# Reading the interface between a minibinder and a flavin reductase

The target is a flavin reductase family protein from Chloroflexota, possibly a single domain of it.

Target sequence: MSVDAESLKKSMRRWASGVTVVTSSNGQERAGVTASSFTSISVDPPLILLSLQSFTPTLKLIEQTGIFAVSILTANQANLSIQFAGFANLPEGADKFYQVDLKTAVTGAPIITEAASWMDCKLAAVYEAGLSRIVVGEVLETGQGEEIMPLVYLNRTYYDLRKQE

Starting minibinder, 77 residues: SRMMDEAAEIFRRNLEELERQTSDYPKRFAEIRALLDSDSDEKIYDGIQRLGRLMMRNGIHSQDALDASLYASGVGY

Modelled complex:
Amino acid sequence: MSVDAESLKKSMRRWASGVTVVTSSNGQERAGVTASSFTSISVDPPLILLSLQSFTPTLKLIEQTGIFAVSILTANQANLSIQFAGFANLPEGADKFYQVDLKTAVTGAPIITEAASWMDCKLAAVYEAGLSRIVVGEVLETGQGEEIMPLVYLNRTYYDLRKQE
Amino acid sequence: SRMMDEAAEIFRRNLEELERQTSDYPKRFAEIRALLDSDSDEKIYDGIQRLGRLMMRNGIHSQDALDASLYASGVGY
């Protein structure tokens, strides 16, 4: 007796969000995926969450390693949103991190250096939610980049923010 | 799942279009088709990722495919 999927999608297209790239690494392999389902849970303790599809290599690596990072994209980084969704022209043998400037903080998870901000996390919990997983992270370190407006996704389109008068 | 089956359908149409435009990747086309035709969401996702890269390499831009890939990755609706 739930709403049909198309009605829900239609309503959700009215919800504007930021865009993140969620990453993990075990020192040998790395994975990353674009996600818009990010939110803060708590400041003390410092907790965030996001939703990832259960079948993604990034989620599997997070579960294996217990670590991940979240990089919030700037308005200049729509190309990275597309690249980490799998839709970039990459050379043979390259992974999704091709030509992305990266750093690490505490966990070893890749952080996009030019991101608007980032959170380096220890995995705190994973909950089942249909085909998705709610991934909770304890933030071990965080930082900010240049003061560039964040990337916005709305109604299948990327937008720039403008200040209301 | 229903979501991934819908995404697979969009990507099958794009695979056919790419196949009409080039014969450079016969082995990859067969592998991608098998992944997209699977009943495993993990395999469908793998197929989507592989085809997305190949489409971009060949200058094939499909808004429906990009939207489906973003949705399957965890971005928007």

The target's site includes hydrophobic patches around F55 and F87, a loop running on through A94, a stretch from T34 to S37, and the basic residues K9, R13, K60 and R156. Every structure here is computed, and every effect on binding is a prediction drawn from the modelled interface, not a measurement.

Each candidate is made from the current lead and compared with it, beginning with the starting design. Mutations are always in the binder.

## Q63K

Binder Q63, in helix 4, has no lasting contact with the target. What does a lysine do here?

The modelled interface improves, and Q63K is carried forward. K63 hydrogen-bonds to the backbone of target R156, probably because its longer side chain can reach the carbonyl.

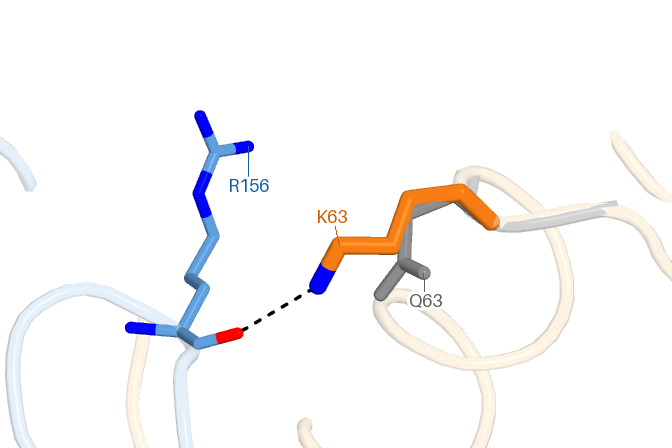
Q63K beside target R156, with the old side chain gray, the new one orange and target residues blue. Each close-up shows one of several predicted models, with close polar atoms joined by dashes; the description keeps to bonds found in a majority of the models.

## E6A, M56R and L66S

Binder E6 pairs with target K9 near target E6, M56 lies against target F87 through N89, and L66 meets target I82 and F87. How do alanine, arginine and serine fare in their places?

Predicted affinity is far lower, and the binder has no reliable placement. Putting polar groups around target F87 is a plausible cause, though the lost acid may also matter.

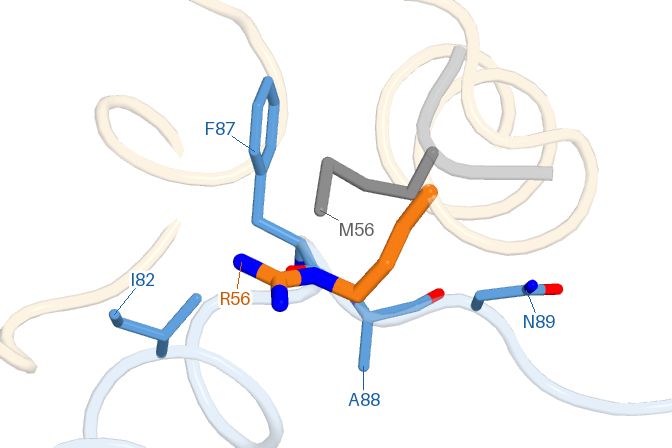
M56R, laid onto the earlier pose, near target I82, F87, A88 and N89.

## F11Y, R53L and R57A

Binder F11 touches target F87. R53 hydrogen-bonds to the target backbone at P91 and A94, while R57 bonds to that of L90 and pairs with target E92. What follows from adding a hydroxyl to the ring and making both arginines nonpolar?

The modelled interface deteriorates sharply, leaving the binding position uncertain. Leucine and alanine side chains cannot donate hydrogen bonds, which likely costs the hold on this loop.

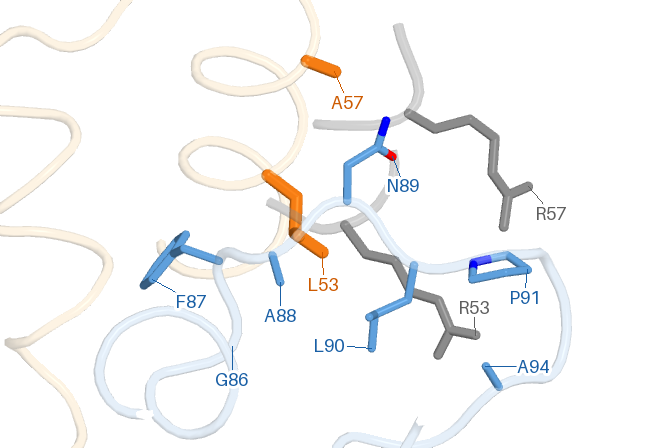
R53L and R57A beside target G86 through P91 and A94.

## R2E

Binder R2, in helix 1, makes no consistent target contact. Does reversing its charge matter?

Predicted affinity is essentially unchanged, so the current lead stays. E2 finds no partner either.

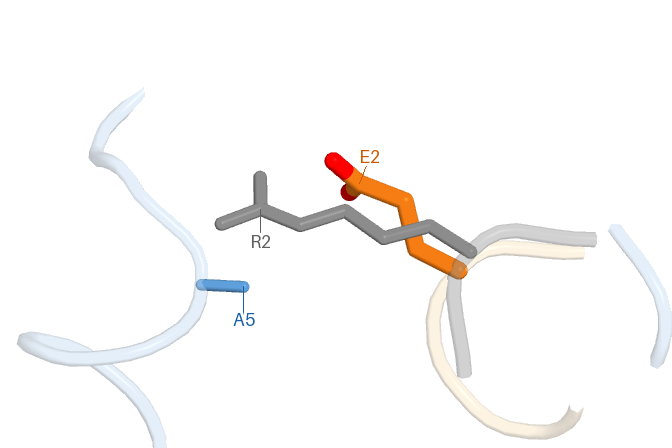
R2E near target A5.

## R28Q, D41Y and A72V

Binder R28 forms a salt bridge with target E92, D41 rests on target F55, and A72 grazes target Q53 and F55. What happens when both charges go and the alanine grows?

Predicted affinity is higher, and all three mutations enter the current lead. Q28 gives up the bridge, V72 remains marginal, and Y41 contacts target F55 and L131. An aromatic ring may suit that patch better than an acid, but its contribution is not isolated.

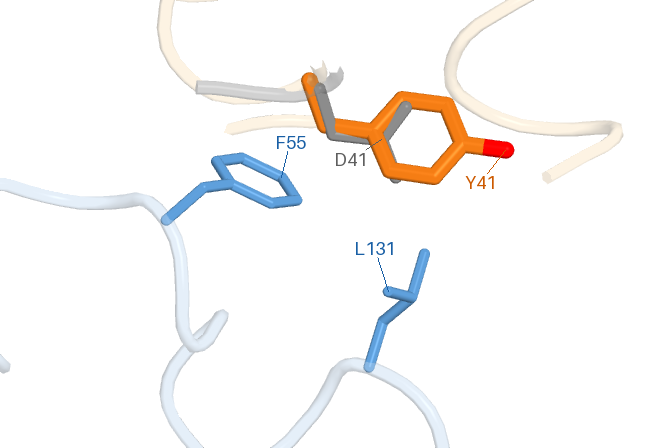
D41Y with target F55 and L131.

## Y41P, D64K and Y71I

Binder Y41 spans target F55 and L131, D64 has no regular partner, and Y71 leans on target K9. What comes of replacing both rings and reversing the charge?

The modelled interface holds about level, and the candidate is not kept. P41 retains only target F55, K64 stays free, and I71 skims target R156. Neither tyrosine appears indispensable.

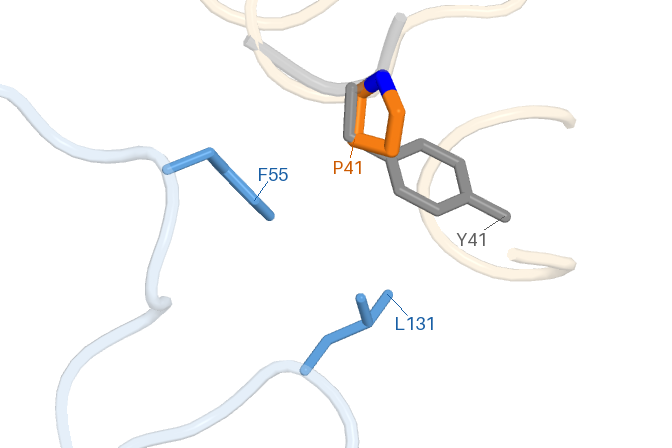
Y41P with target F55 and L131.

## K63T, V72I and G74A

Binder K63 bonds to the backbone of target R156, V72 brushes target Q53 and F55, and the G74 backbone hydrogen-bonds to target S36. How do threonine, isoleucine and alanine compare?

Predicted affinity is much lower. T63 loses its bond, I72 changes little, and A74 touches target A35 instead of bonding to S36. The added methyl may prevent a close backbone approach, compounding the loss of the lysine.

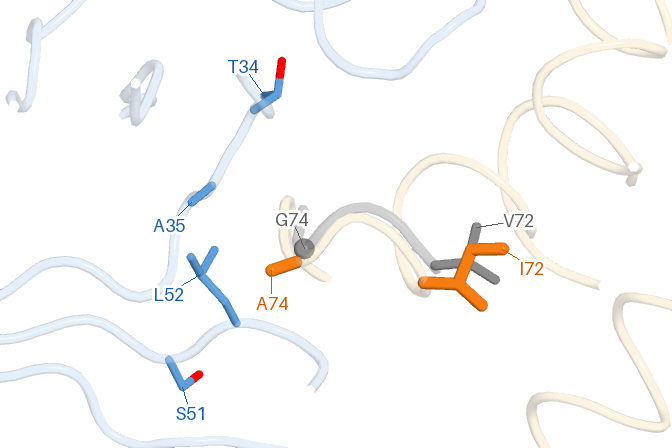
G74A and V72I near target T34, A35, S51 and L52.

## S1F, M4W and D67Q

Binder S1, M4 and D67 touch target L131, F55 and R156, respectively. What do two large rings and a neutral amide bring?

The modelled interface deteriorates. F1 leaves target L131, although W4 reaches target Q53 as well as F55. Q67 bonds to the backbone of target R156 while binder K63 stops doing so, which suggests competition for that spot.

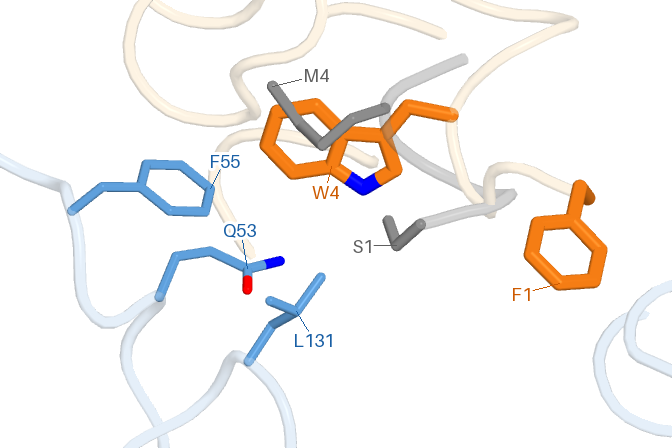
M4W and S1F with target Q53, F55 and L131.

## K63L, D67E and L70I

In helix 4, binder K63 and D67 engage target R156, and L70 sits against target A85 and Y153. What if the lysine turns nonpolar, the acid lengthens and the leucine's branch moves?

The result is far lower predicted affinity, even though E67 forms salt bridges with target R13 and R156. L63 loses the backbone bond, and both I70 and binder S73 let go of target A85. Added charge pairs apparently cannot make up for that fit.

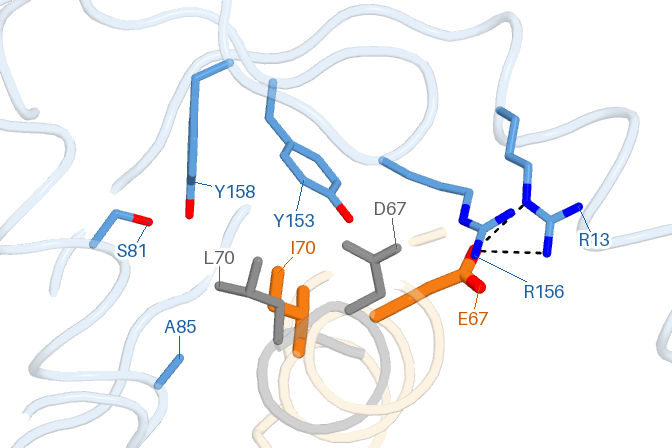
L70I and D67E among target R13, A85, Y153 and R156.

## G52W, R57N and Y77E

Binder G52 lies just within reach of target G86 and F87, R57 pairs with target E92, and the Y77 ring rests on target K9 and M12. How does the site respond to tryptophan, asparagine and glutamate?

The modelled interface deteriorates severely, and no dependable pose emerges. Crowding at position 52, shorter reach at 57 and the missing terminal ring are all possible causes.

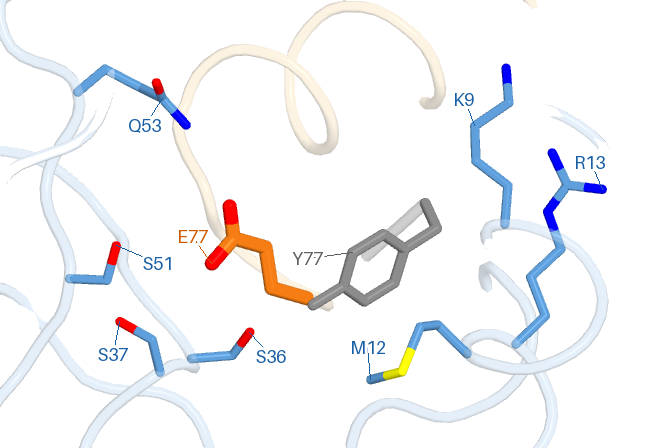
Y77E, laid onto the earlier pose, near target K9, M12, R13 and S36.

## M3F, R53Q and K63P

Binder M3 touches target F55, while R53 and K63 donate hydrogen bonds to the target backbone. Where do phenylalanine, glutamine and proline take the design?

Predicted affinity ends up much lower. F3 and P63 lose contact, and Q53 touches target L90 without bonding to P91 or A94. The missing bonds probably matter, and proline may also disturb helix 4.

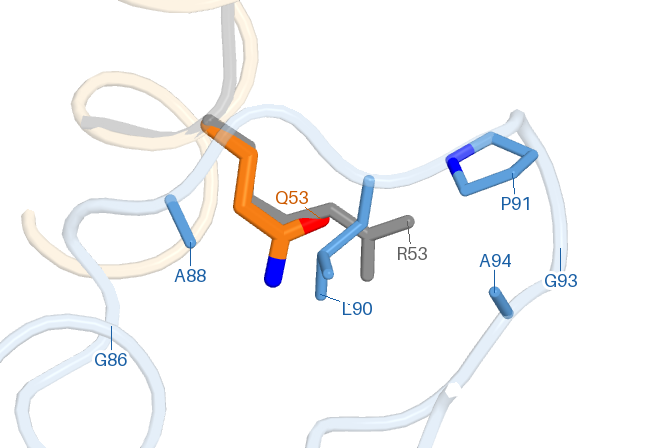
R53Q beside target L90, P91 and A94.

## E42R, Y45F and L66F

Binder E42 pairs with target K60, Y45 covers target F55 through P57, and L66 meets target I82 and F87. What is the effect of a charge reversal alongside two phenylalanines?

The modelled interface deteriorates greatly. Both phenylalanines keep their predecessors' partners, while R42 trades the salt bridge for a bond to the backbone of target F55. That makes the reversal a suspect, although binder M55 and L70 also lose some packing.

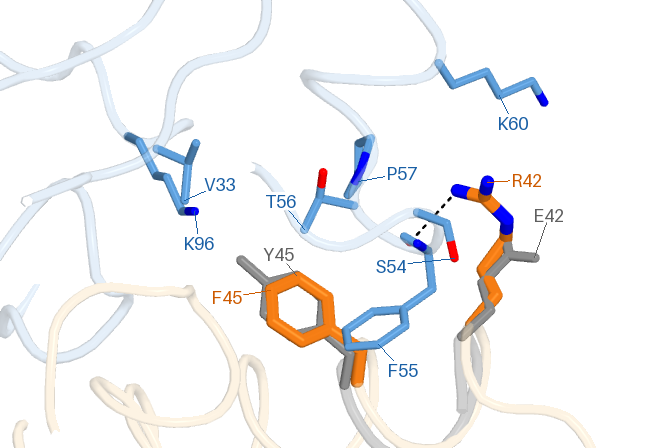
Y45F and E42R with target F55, T56, P57 and K60.

## R2E on the current lead

In the current lead, binder R2 now rests against target A5. Does glutamate make a difference in this setting?

Predicted affinity stays about the same, and the mutation is not kept. E2 only grazes target A5, so that contact seems to contribute little.

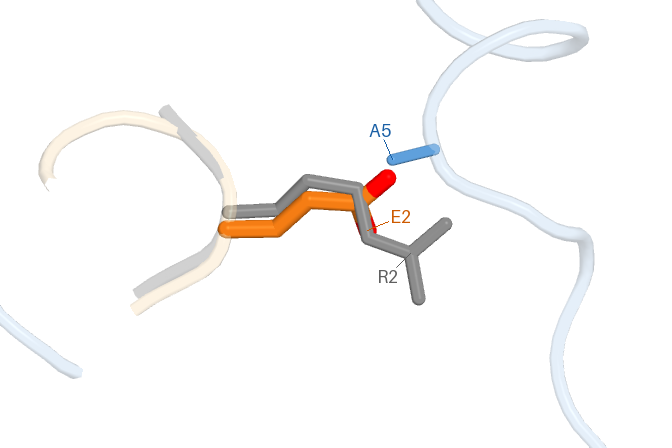
R2E beside target A5.

## S1T, Y45E and R53Y

Binder S1 touches target L131, Y45 lies across target F55 through P57, and R53 holds the target loop at L90, P91 and A94. How do threonine, glutamate and tyrosine serve there?

Predicted affinity is far lower, with no trustworthy placement of the binder. An acid likely suits the F55 patch poorly, and tyrosine is unlikely to reproduce arginine's hydrogen bonding.

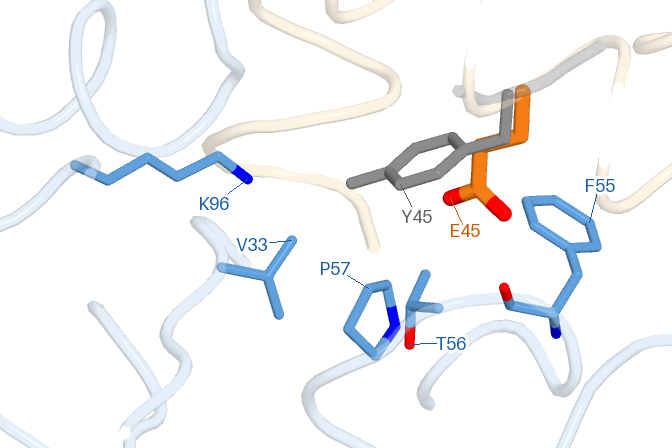
Y45E, laid onto the earlier pose, near target F55, T56 and P57.

## R2E, A30E and Y71R

Binder R2 touches target A5, A30 in helix 2 has no steady partner, and Y71 leans on target K9. What do two acids and an arginine change?

The modelled interface improves, and this candidate becomes the current lead. E2 skims target A5, E30 remains free, and R71 sits near the like-charged target R156. These contacts do not explain the gain. Since R2E alone is neutral, at least one of the other mutations is probably involved.

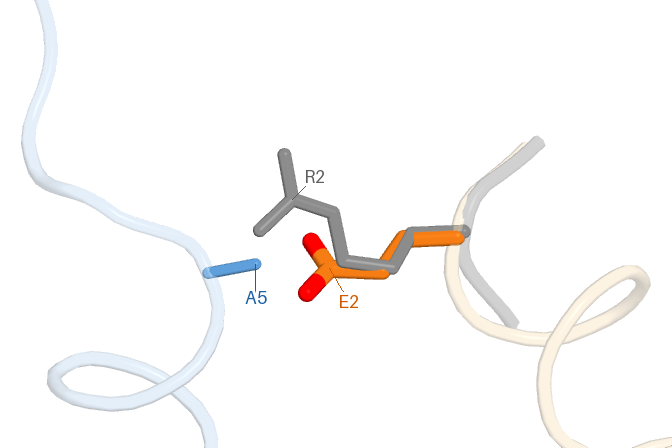
R2E next to target A5.

## E2W, R53M and V75A

Binder E2 grazes target A5, R53 bonds to the backbone of target P91 and A94, and V75 nestles against target T34 through S36 and Y153. What results from tryptophan, methionine and alanine?

Predicted affinity is lower, although W2 lies against target A5 and K9. M53 still touches target L90 but forms no hydrogen bonds, and A75 no longer reaches target Y153. Either loss could be responsible.

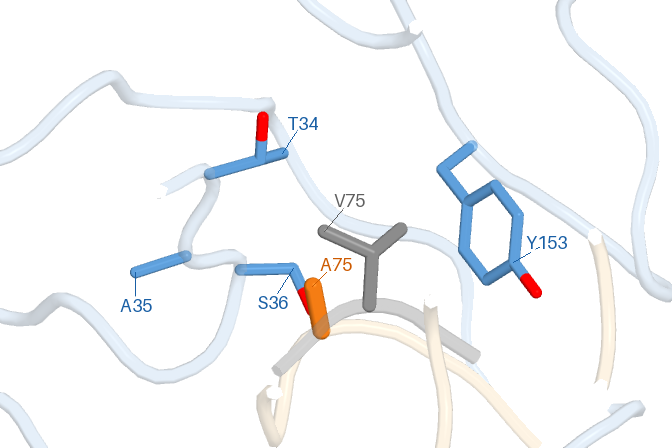
V75A with target T34, A35, S36 and Y153.

## S1I, Y41F and E42L

Binder S1 now just brushes target L131, Y41 contacts target F55 and L131, and E42 pairs with target K60. What if all three become more hydrophobic?

The modelled interface deteriorates steeply. I1 finds no partner, F41 keeps the ring's contacts, and L42 touches target F55 and K60 without a charge to offer. As with E42R, the lost salt bridge is a likely contributor.

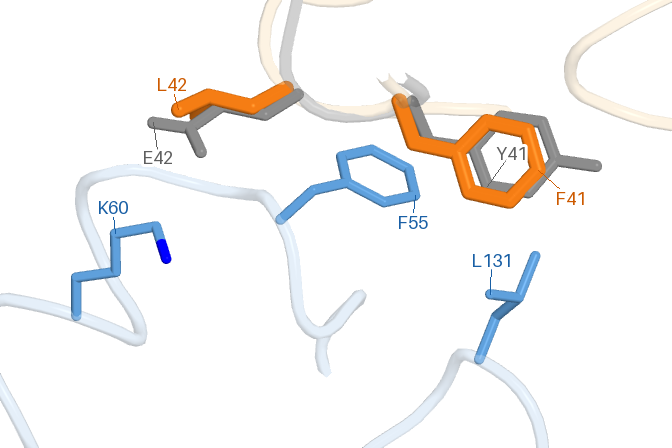
Y41F and E42L with target F55, K60 and L131.

## M55A, R57H and V72T

Binder M55 rests on target F87, R57 bonds to the backbone of target L90, and V72 lightly meets target Q53 and F55. How do alanine, histidine and threonine fit?

Predicted affinity is much lower, and the binder shifts. A55 loses contact, H57 bonds to the backbone of target F87, and T72 settles on target F55. Binder F11 also leaves target F87, so loosened packing around that ring may explain the decline.

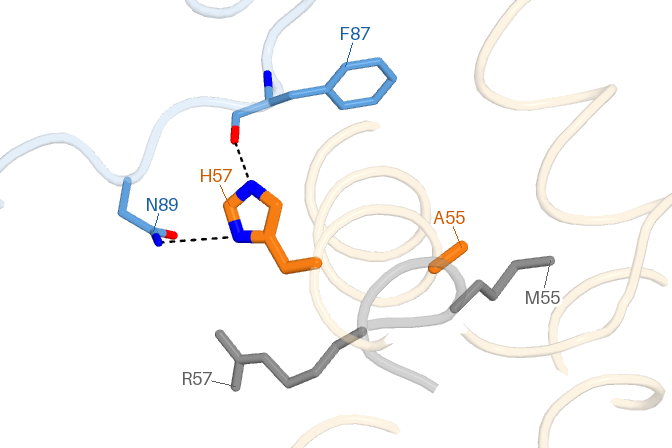
R57H and M55A near target F87 and N89, with the old binder laid onto the new pose.

## The resulting design

The best design is the one produced by R2E, A30E and Y71R, which also carries Q63K, R28Q, D41Y and A72V. Its interface is confidently modelled, and its predicted affinity is far higher than at the start.

Final sequence: SEMMDEAAEIFRRNLEELERQTSDYPKQFEEIRALLDSDSYEKIYDGIQRLGRLMMRNGIHSKDALDASLRVSGVGY

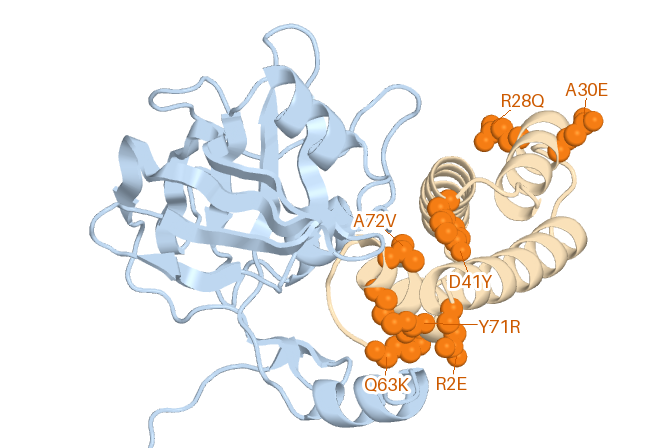
The final complex, with the target pale blue, the binder pale orange and side chains that differ from the start as orange spheres.

## What this target wants

The predictions favor hydrophobic side chains around both target phenylalanines: binder F11, M55, M56, A65 and L66 at F87, and binder M4, Y41 and Y45 at F55, with some latitude at position 41. They also favor long hydrogen-bond donors that reach the target backbone, namely arginine at binder positions 53 and 57 and lysine at 63. An acid at binder position 42 complements target K60. Toward the binder's end, L70 fits against target A85, G74 approaches target S36, V75 reaches target Y153, and Y77 covers target K9 and M12.

Only Q63K shows a benefit in isolation, so the other preferences are inferred from combined mutations. On that evidence, the predictions disfavor polar or undersized replacements for the residues around target F87, loss of the backbone-binding arginines or the acid at 42, added bulk at binder G52 or G74, and new salt bridges gained at the expense of close packing.